Substitutions in a minibinder for an NlpC/P60 domain protein

The target is an NlpC/P60 domain-containing protein from Alphaproteobacteria.

Target sequence: MNLPNGPSRDQIVAAARTWLGTPYVHQASAKGAGTDCLGLVRGLWRELYGAEPEVPPPYTPDWIERHGDERLIGAANRWMVARTDGALLPGDVVLFRIMPGGPAKHMGVLTGDDRFIHAYAGRSVCESWLSRWWKARIAGLYVFPGVQ

The binder is a helical miniprotein of 93 residues, with this starting sequence: MNEFEFSHKILELLENPKADDVLYDLLLKNKSKSKEDIIKEVKKAKKKEKSPKVKKAYAELIEILENSDGKIKDVLDGDHGPFSEERLEYLKQ

This is the structural model for those sequences.
């Protein structure tokens, strides 16, 4: 008999909503005090599983571009299950590639109805419309481990 | 307004589902045209539009374009999104 071990999609979305209004602070991951896009997902991981999957090294805002490889996608592949069907399901993590030749460097949490929560530089953690501009830049879709 | 402010305002217009439906195609088709030609196309589209909300989005787009030397091509194709190094430095001020 299987017992559920992972979060529900509703629990992931509810957790993400508690971060709304958190100020944007580079390299931070503290609900209400400051976070960046990676820090938001790290913070959700702590809330859902009790620990972070890994602690990132100190980084500049452009560290992903400087290394020239897919460090964010690589981390997502290590921690989560990549979707191959393109489905946009609430509670999944979305990664974005802003420049066609560059690495994926932004992420957020899908909340359903073509919306996502993300830490957006120049704003607080906010829920945004997954516009055609954003959809054209989706680089990956990932499921948190054990999602029911 | 500066280039990063321009990019932010353009992308923010697209956060409205009705504006996203209409404006994205118009901007994409005209992204390499001069500012004056883009304004001309937006005004033409605005005259035909029946939705007050979408007409307001067109008017905002015209105002943004008239008050900046920013280029639509740079917004749509460039690294003027939320995470460019220059944008993050600007926002620290």
């Amino acid at each position: 008999m299987n017992l559920p071990n992972g979060p529900s999609r509703d629990q992931i979305v509810a957790a993400a909503r508690t971060w709304l209004g958190t100020p944007y602070v580079h390299q931070a991951s503290a609900k209400g005090a400051g976070t960046d896009c990676l820090g938001l997902v790290r913070g959700l991981w702590r809330e859902l599983y009790g620990a972070e999957p890994e602690v990132p090294p100190p980084y500049t805002p452009d560290w992903i571009e400087r290394h020239g490889d897919e460090r964010l996608i690589g981390a997502a592949n290590r921690w989560m299950v990549a979707r191959t069907d393109g489905a946009l399901l609430p509670g999944d993590v979305v990664l974005f590639r802003i420049m066609p030749g560059g690495p994926a460097k932004h992420m957020g949490v899908l909340t359903g109805d073509d919306r996502f929560i993300h830490a957006y530089a120049g704003r607080s953690v906010c829920e945004s419309w997954l516009s055609r501009w954003w959809k054209a830049r989706i680089a990956g879709l990932y499921v948190f481990p054990g999602v029911q | 307004m500066n280039e990063f402010e321009f990019s932010h305002k353009i992308l923010e217009l697209l956060e409205n589902p009705k504006a996203d439906d209409v404006l994205y195609d118009l901007l994409l088709k005209n992204k390499s045209k001069s500012k004056e030609d883009i304004i001309k196309e937006v005004k033409k589209a605005k005259k035909k539009e029946k939705s007050p909300k979408v007409k307001k989005a067109y008017a905002e787009l015209i105002e943004i374009l008239e008050n900046s030397d920013g280029k639509i091509k740079d917004v749509l194709d460039g690294d003027h999104g939320p995470f460019s190094e220059e944008r993050l430095e600007y926002l620290k001020q």

The site on the target includes a helical stretch bearing R132, W133, W134 and R137, strands that supply K105, H106, Y120, R123, S128 and W129, and loops carrying I98, M99, A121, G122 and S131. All structures and binding outcomes described here are computed predictions, and none comes from a laboratory measurement. Each candidate is made from the best design so far, the incumbent, and is compared with it.

1. L14H, in the binder's first helix, leaves predicted affinity about the same. The leucine only grazes target W129, S131 and W133, and the histidine grazes just W129 and S131. With so little contact, there is probably little to lose by making this side chain more polar. The starting design remains the incumbent.

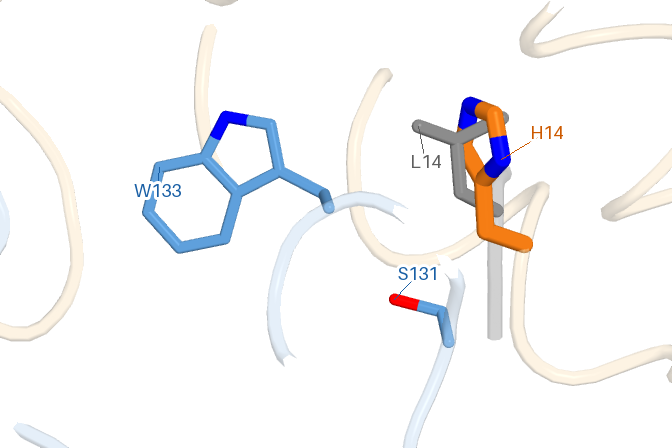
L14H beside target S131 and W133, with the old side chain in gray, the new one in orange and target residues in blue. Each close-up shows one of several predicted models, with close polar atoms joined by dashes; the text goes by what most predictions agree on, which may be fewer bonds.

2. D25Q, in the second helix, brings a large predicted loss and is not kept. The aspartate forms a salt bridge with target R132, whereas the glutamine candidate cannot be placed reliably on the target. An amide can hydrogen-bond but carries no charge, which suggests that the negative charge is what counts here.

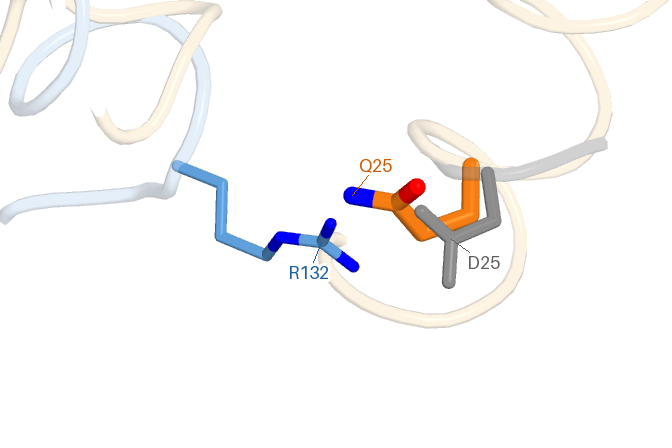
D25Q overlaid on the earlier design's pose, with target R132.

3. With Y24H, also in the second helix, predicted affinity is much lower. Binder Y24 lies against target R132 and W133; with histidine, no dependable model of the complex emerges. The smaller, more polar ring may be a poor cover for the arginine's long side chain and the neighbouring indole. The tyrosine stays.

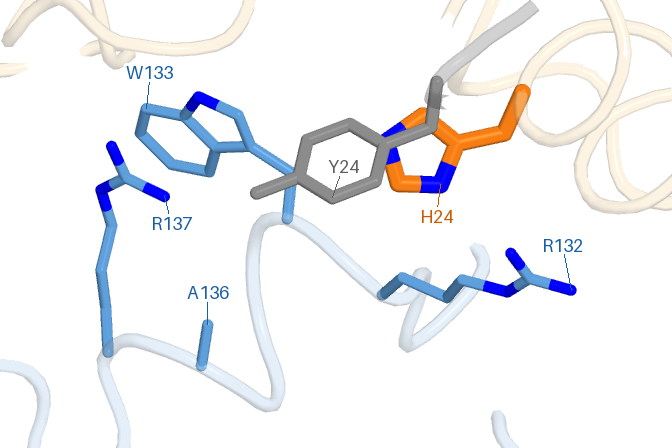
Binder substitution Y24H, with target R132, W133, A136 and R137.

4. R87Y, in the sixth helix, gives a predicted gain. The arginine hydrogen-bonds to the backbone of target A121, while the tyrosine rests on both A121 and G122. Such small residues leave the loop backbone accessible, and a flat ring plausibly fits it better than a flexible, charged chain. Elsewhere, binder E5 gains a salt bridge to target R123, and binder E15 gains a hydrogen bond and packing with target S128. This candidate becomes the incumbent.

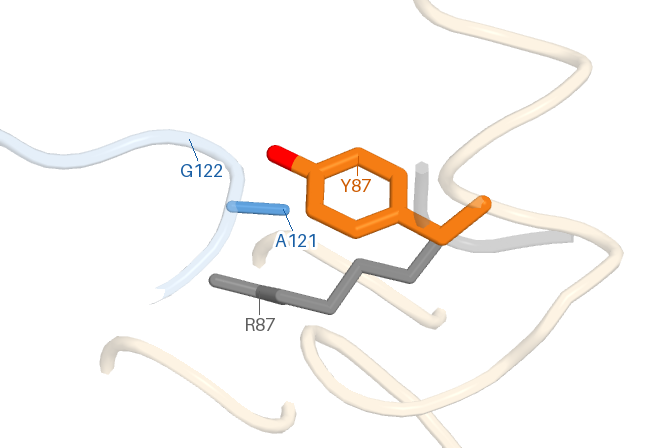
R87Y next to target A121 and G122.

5. Predicted affinity is higher with L76F, in the fifth helix. The backbone hydrogen bond from this position to target R137 persists, and the phenyl ring adds contact with target W133. Binder L14 and V75 also settle against that tryptophan, and binder D21 pairs with target R132. A fuller nonpolar enclosure of the indole is a likely reason for the gain. L76F is carried forward alongside R87Y.

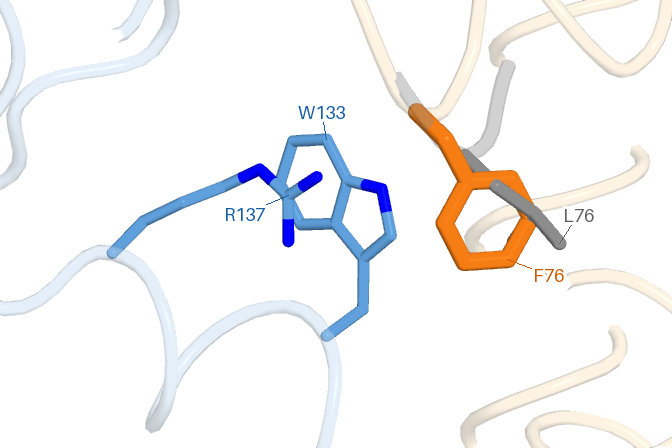
L76F with target W133 and R137.

6. V75W, at the adjacent position in that helix, lowers predicted affinity. Valine and tryptophan both touch target W133 and hydrogen-bond to it through the binder's backbone, so the extra bulk finds no new partner. Meanwhile binder L14 loses its contact with that residue, and binder D21 its salt bridge to target R132. The large ring may disturb the surrounding fit, and valine is retained.

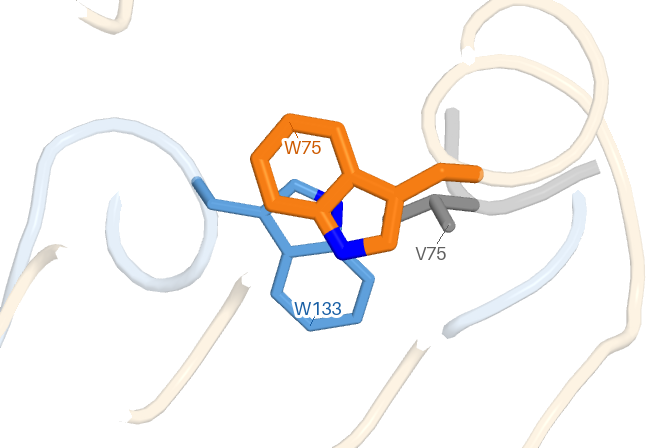
V75W beside target W133.

7. K18E/H80A, which changes two binder loop positions, yields a predicted gain. Neither lysine nor glutamate at position 18 has a steady contact with the target. Binder H80 only brushes target I98 and W133, whereas the alanine sits against W133, perhaps because a methyl group allows a closer approach. Binder E15 also gains a hydrogen bond to target W134, while binder H8 loses contact with target G122. The more negative charge could suit this basic site too, so neither substitution can be credited alone. Both enter the incumbent.

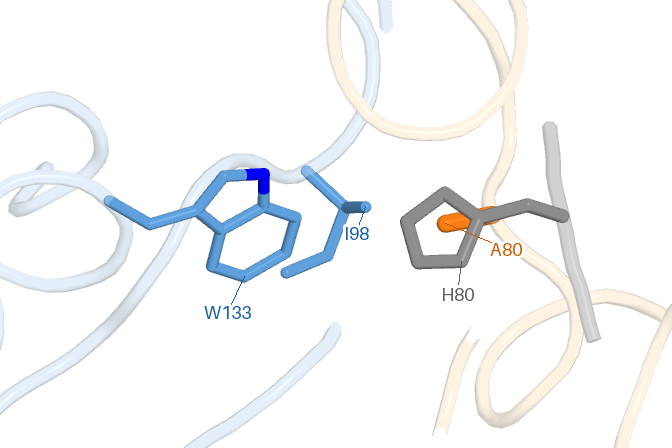
H80A with target I98 and W133.

8. E15Y, in the loop after the first helix, produces a large predicted loss. The glutamate hydrogen-bonds to target S128, W134 and the backbone of W129. Tyrosine lies against target S128 and W129 but makes none of those bonds. Although its surroundings are aromatic, this position appears to need a compact hydrogen-bond acceptor such as a carboxylate. The incumbent stands.

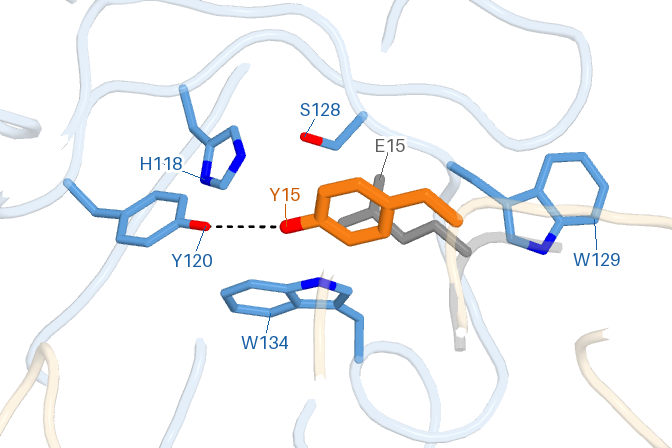
E15Y among target H118, Y120, S128, W129 and W134.

9. For D20R/V75I, in the second and fifth helices, predicted affinity is far lower. In the incumbent, D20 fits against target W129, S131 and R132 and hydrogen-bonds to the R132 backbone, while binder V75 contacts target W133. The candidate has no trustworthy bound arrangement. Putting a positive charge beside target R132 seems more disruptive than lengthening a valine, but the two effects cannot be separated. Neither substitution is kept.

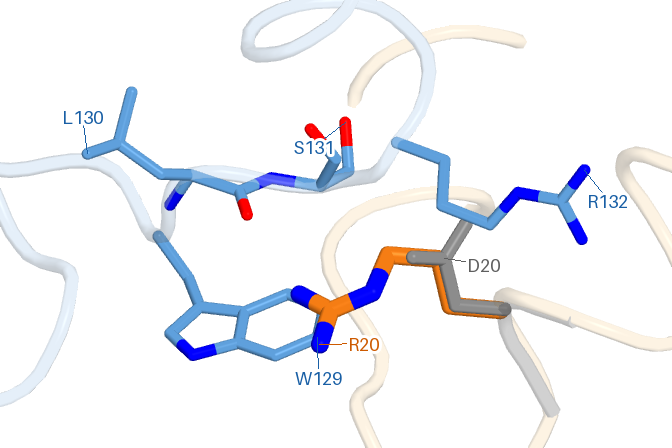
D20R overlaid on the earlier design's pose, with target W129, L130, S131 and R132.

10. A large predicted loss follows E15F, in the loop between the first two helices. Phenylalanine touches target W134 but cannot replace the glutamate's hydrogen bonds. The salt bridge from binder E5 to target R123 and the contact of binder D20 with target W129 also disappear. Taken with E15Y, this suggests that ring packing does not compensate for the polar network, and glutamate stays.

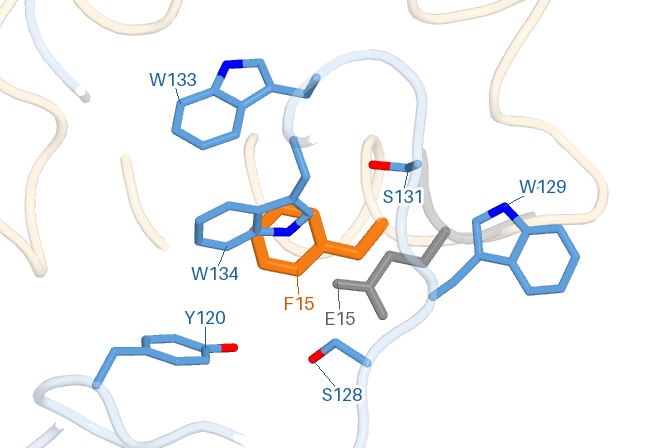
E15F with target Y120, S128, W129, S131, W133 and W134.

11. H8E, in the first helix, has lower predicted affinity than the incumbent. Histidine rests on target Y120 and R123 and hydrogen-bonds to the backbone of A121. Glutamate only skims target Y120, G122 and R123, forming no salt bridge despite the nearby arginine. Binder E5 also loses its bridge to that arginine, and binder E15 its bond to target W134. Reduced packing may contribute to the loss, and the candidate is set aside.

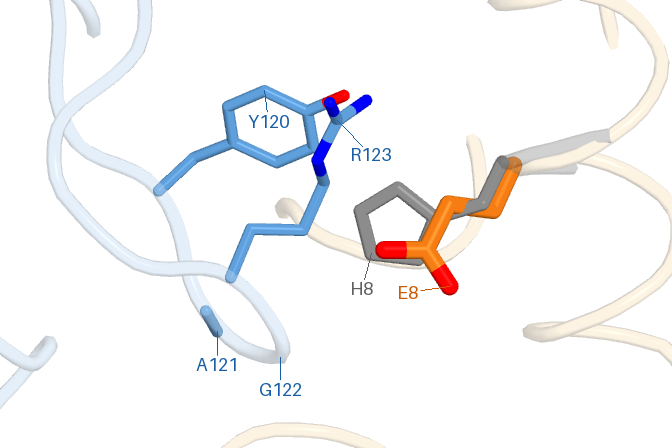
H8E facing target Y120, A121, G122 and R123.

12. L11E, a turn further along that helix, results in a predicted loss. Leucine contacts target W133; glutamate keeps this contact and adds a hydrogen bond to target Y120. That bond probably fails to repay the cost of drawing a carboxylate out of water and into aromatic surroundings. Binder F83 also parts from target W133, and binder E5 from target R123. Leucine is retained.

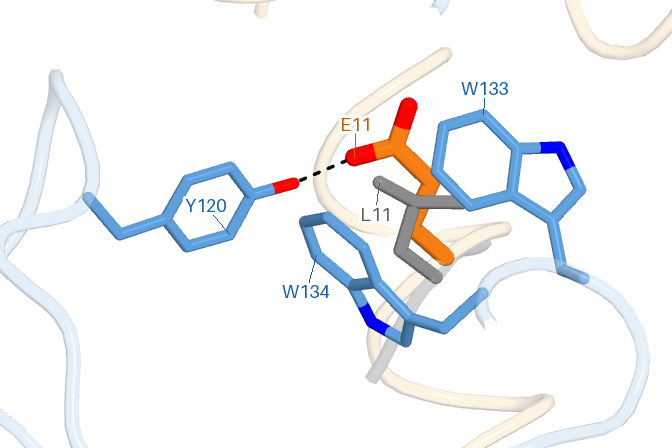
L11E near target Y120, W133 and W134.

13. Predicted affinity falls sharply with D20F, in the second helix. The ring touches target W129, S131 and R132, as the aspartate does, but the hydrogen bond to the R132 backbone is gone. Binder L14, V75 and F83 also stop packing against target W133. Carboxylates suit the exposed backbone amides at the start of a helix, so the aspartate may hold the binder in register with the target's helix. It remains in the incumbent.

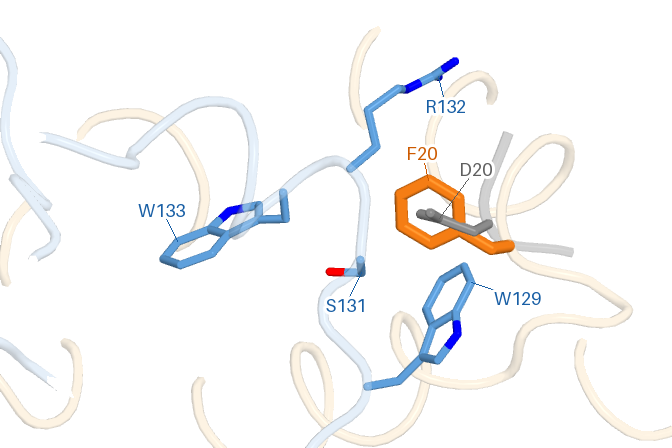
D20F alongside target W129, S131, R132 and W133.

14. H8K, in the first helix, makes no appreciable difference to predicted affinity. Lysine gives up the histidine's contacts with target Y120 and A121 but lies along G122 and R123. Binder E5 loses its salt bridge to target R123, while binder E15 gains one and binder E12 packs against the same arginine. These exchanges may balance, and the contrast with H8E suggests that packing here matters more than the histidine's hydrogen bond. The incumbent is unchanged.

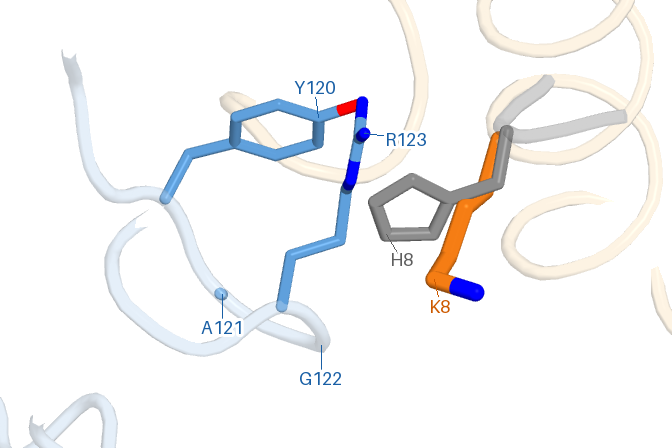
H8K facing target Y120, A121, G122 and R123.

15. Y24Q, in the binder's second helix, incurs a large predicted loss and is dropped. It removes the ring that covers target R132 and W133, and the modelled complex is too uncertain to assign contacts to the glutamine. Like Y24H, it points to a need for a broad aromatic surface that a smaller polar side chain cannot supply.

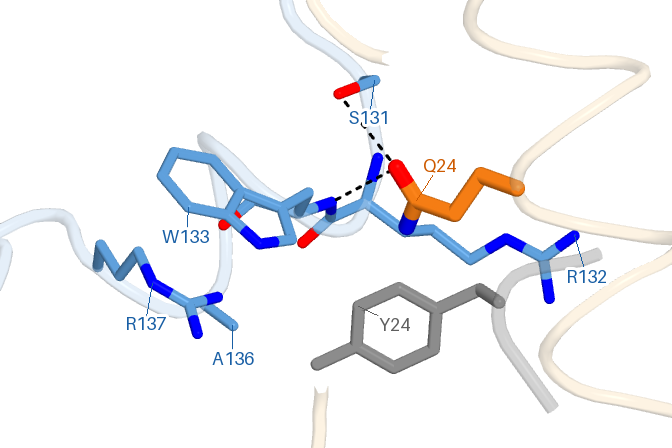
Binder substitution Y24Q, with target S131, R132, W133, A136 and R137.

16. With L88R, in the sixth helix, predicted affinity is essentially level. Leucine touches the target's own Y24, whereas arginine lies against target H26 and forms a salt bridge with target E65. Exposed ion pairs often add little because water competes for both charges, and this one may merely offset the lost packing. The substitution is not adopted.

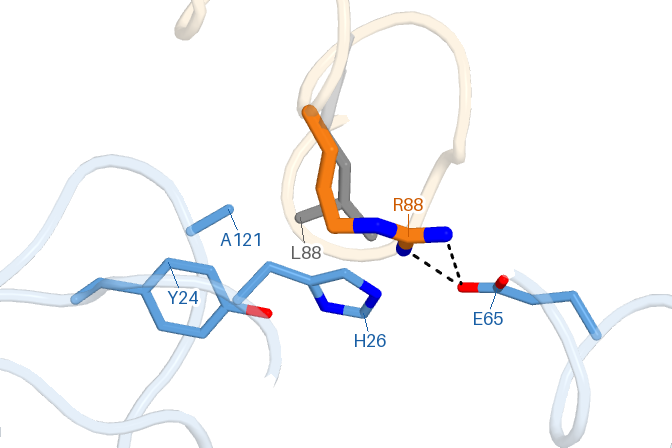
L88R with target Y24, H26, E65 and A121.

17. Y24Q/Y87S, in the binder's second and sixth helices, has much lower predicted affinity. One tyrosine is taken from target R132 and W133, the other from target A121 and G122, and no convincing binding mode remains. Y24Q alone already causes a large predicted loss, so the effect of the serine cannot be judged. Both tyrosines stay.

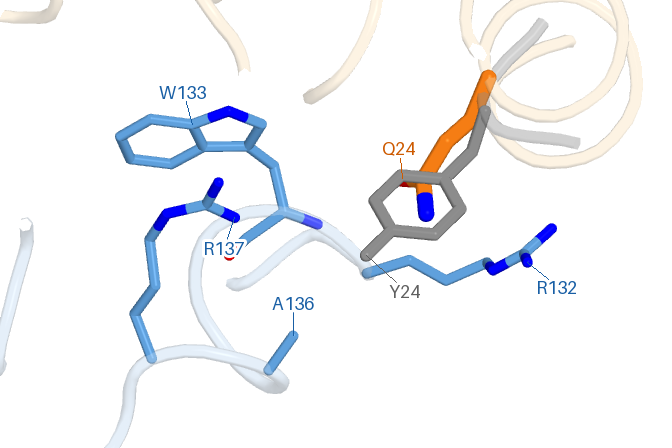
Binder substitution Y24Q beside target R132, W133, A136 and R137.

The best design overall is candidate 7, which carries K18E/L76F/H80A/R87Y. Its predicted affinity is much higher than that of the starting design, and its interface is modelled with confidence.

Final sequence: MNEFEFSHKILELLENPEADDVLYDLLLKNKSKSKEDIIKEVKKAKKKEKSPKVKKAYAELIEILENSDGKIKDVFDGDAGPFSEEYLEYLKQ

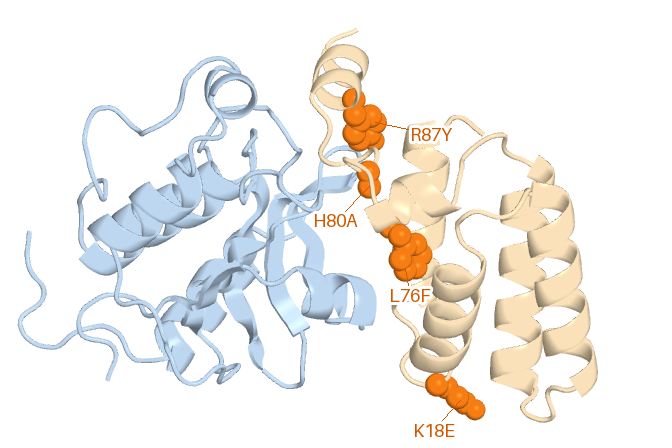
The whole final complex, with the target in pale blue, the binder in pale orange and the side chains that differ from the start as orange spheres.

The predictions favor a binder that surrounds target W133 with well-fitting nonpolar and aromatic side chains: L11, L14, Y24, V75, F76, A80 and F83. The clearest preferences among these are tyrosine at binder position 24, phenylalanine at 76 and leucine at 11, while alanine at 80 is supported only in combination with K18E. A tyrosine at binder position 87 is favored for covering the target loop at A121 and G122.

Around this core, the predictions favor acidic residues with specific partners. Binder E15 hydrogen-bonds to target S128, W129 and W134, binder D20 to the backbone of target R132, and binder D25 pairs with that arginine's charge. Binder position 8 accepts histidine or lysine, 14 tolerates histidine and 88 tolerates arginine. The changes to avoid in the binder, by these predictions, are aromatic rings in place of E15 or D20, loss of the charge at 25, smaller polar residues at 24, glutamate at 8 or 11, and the bulk of tryptophan at 75.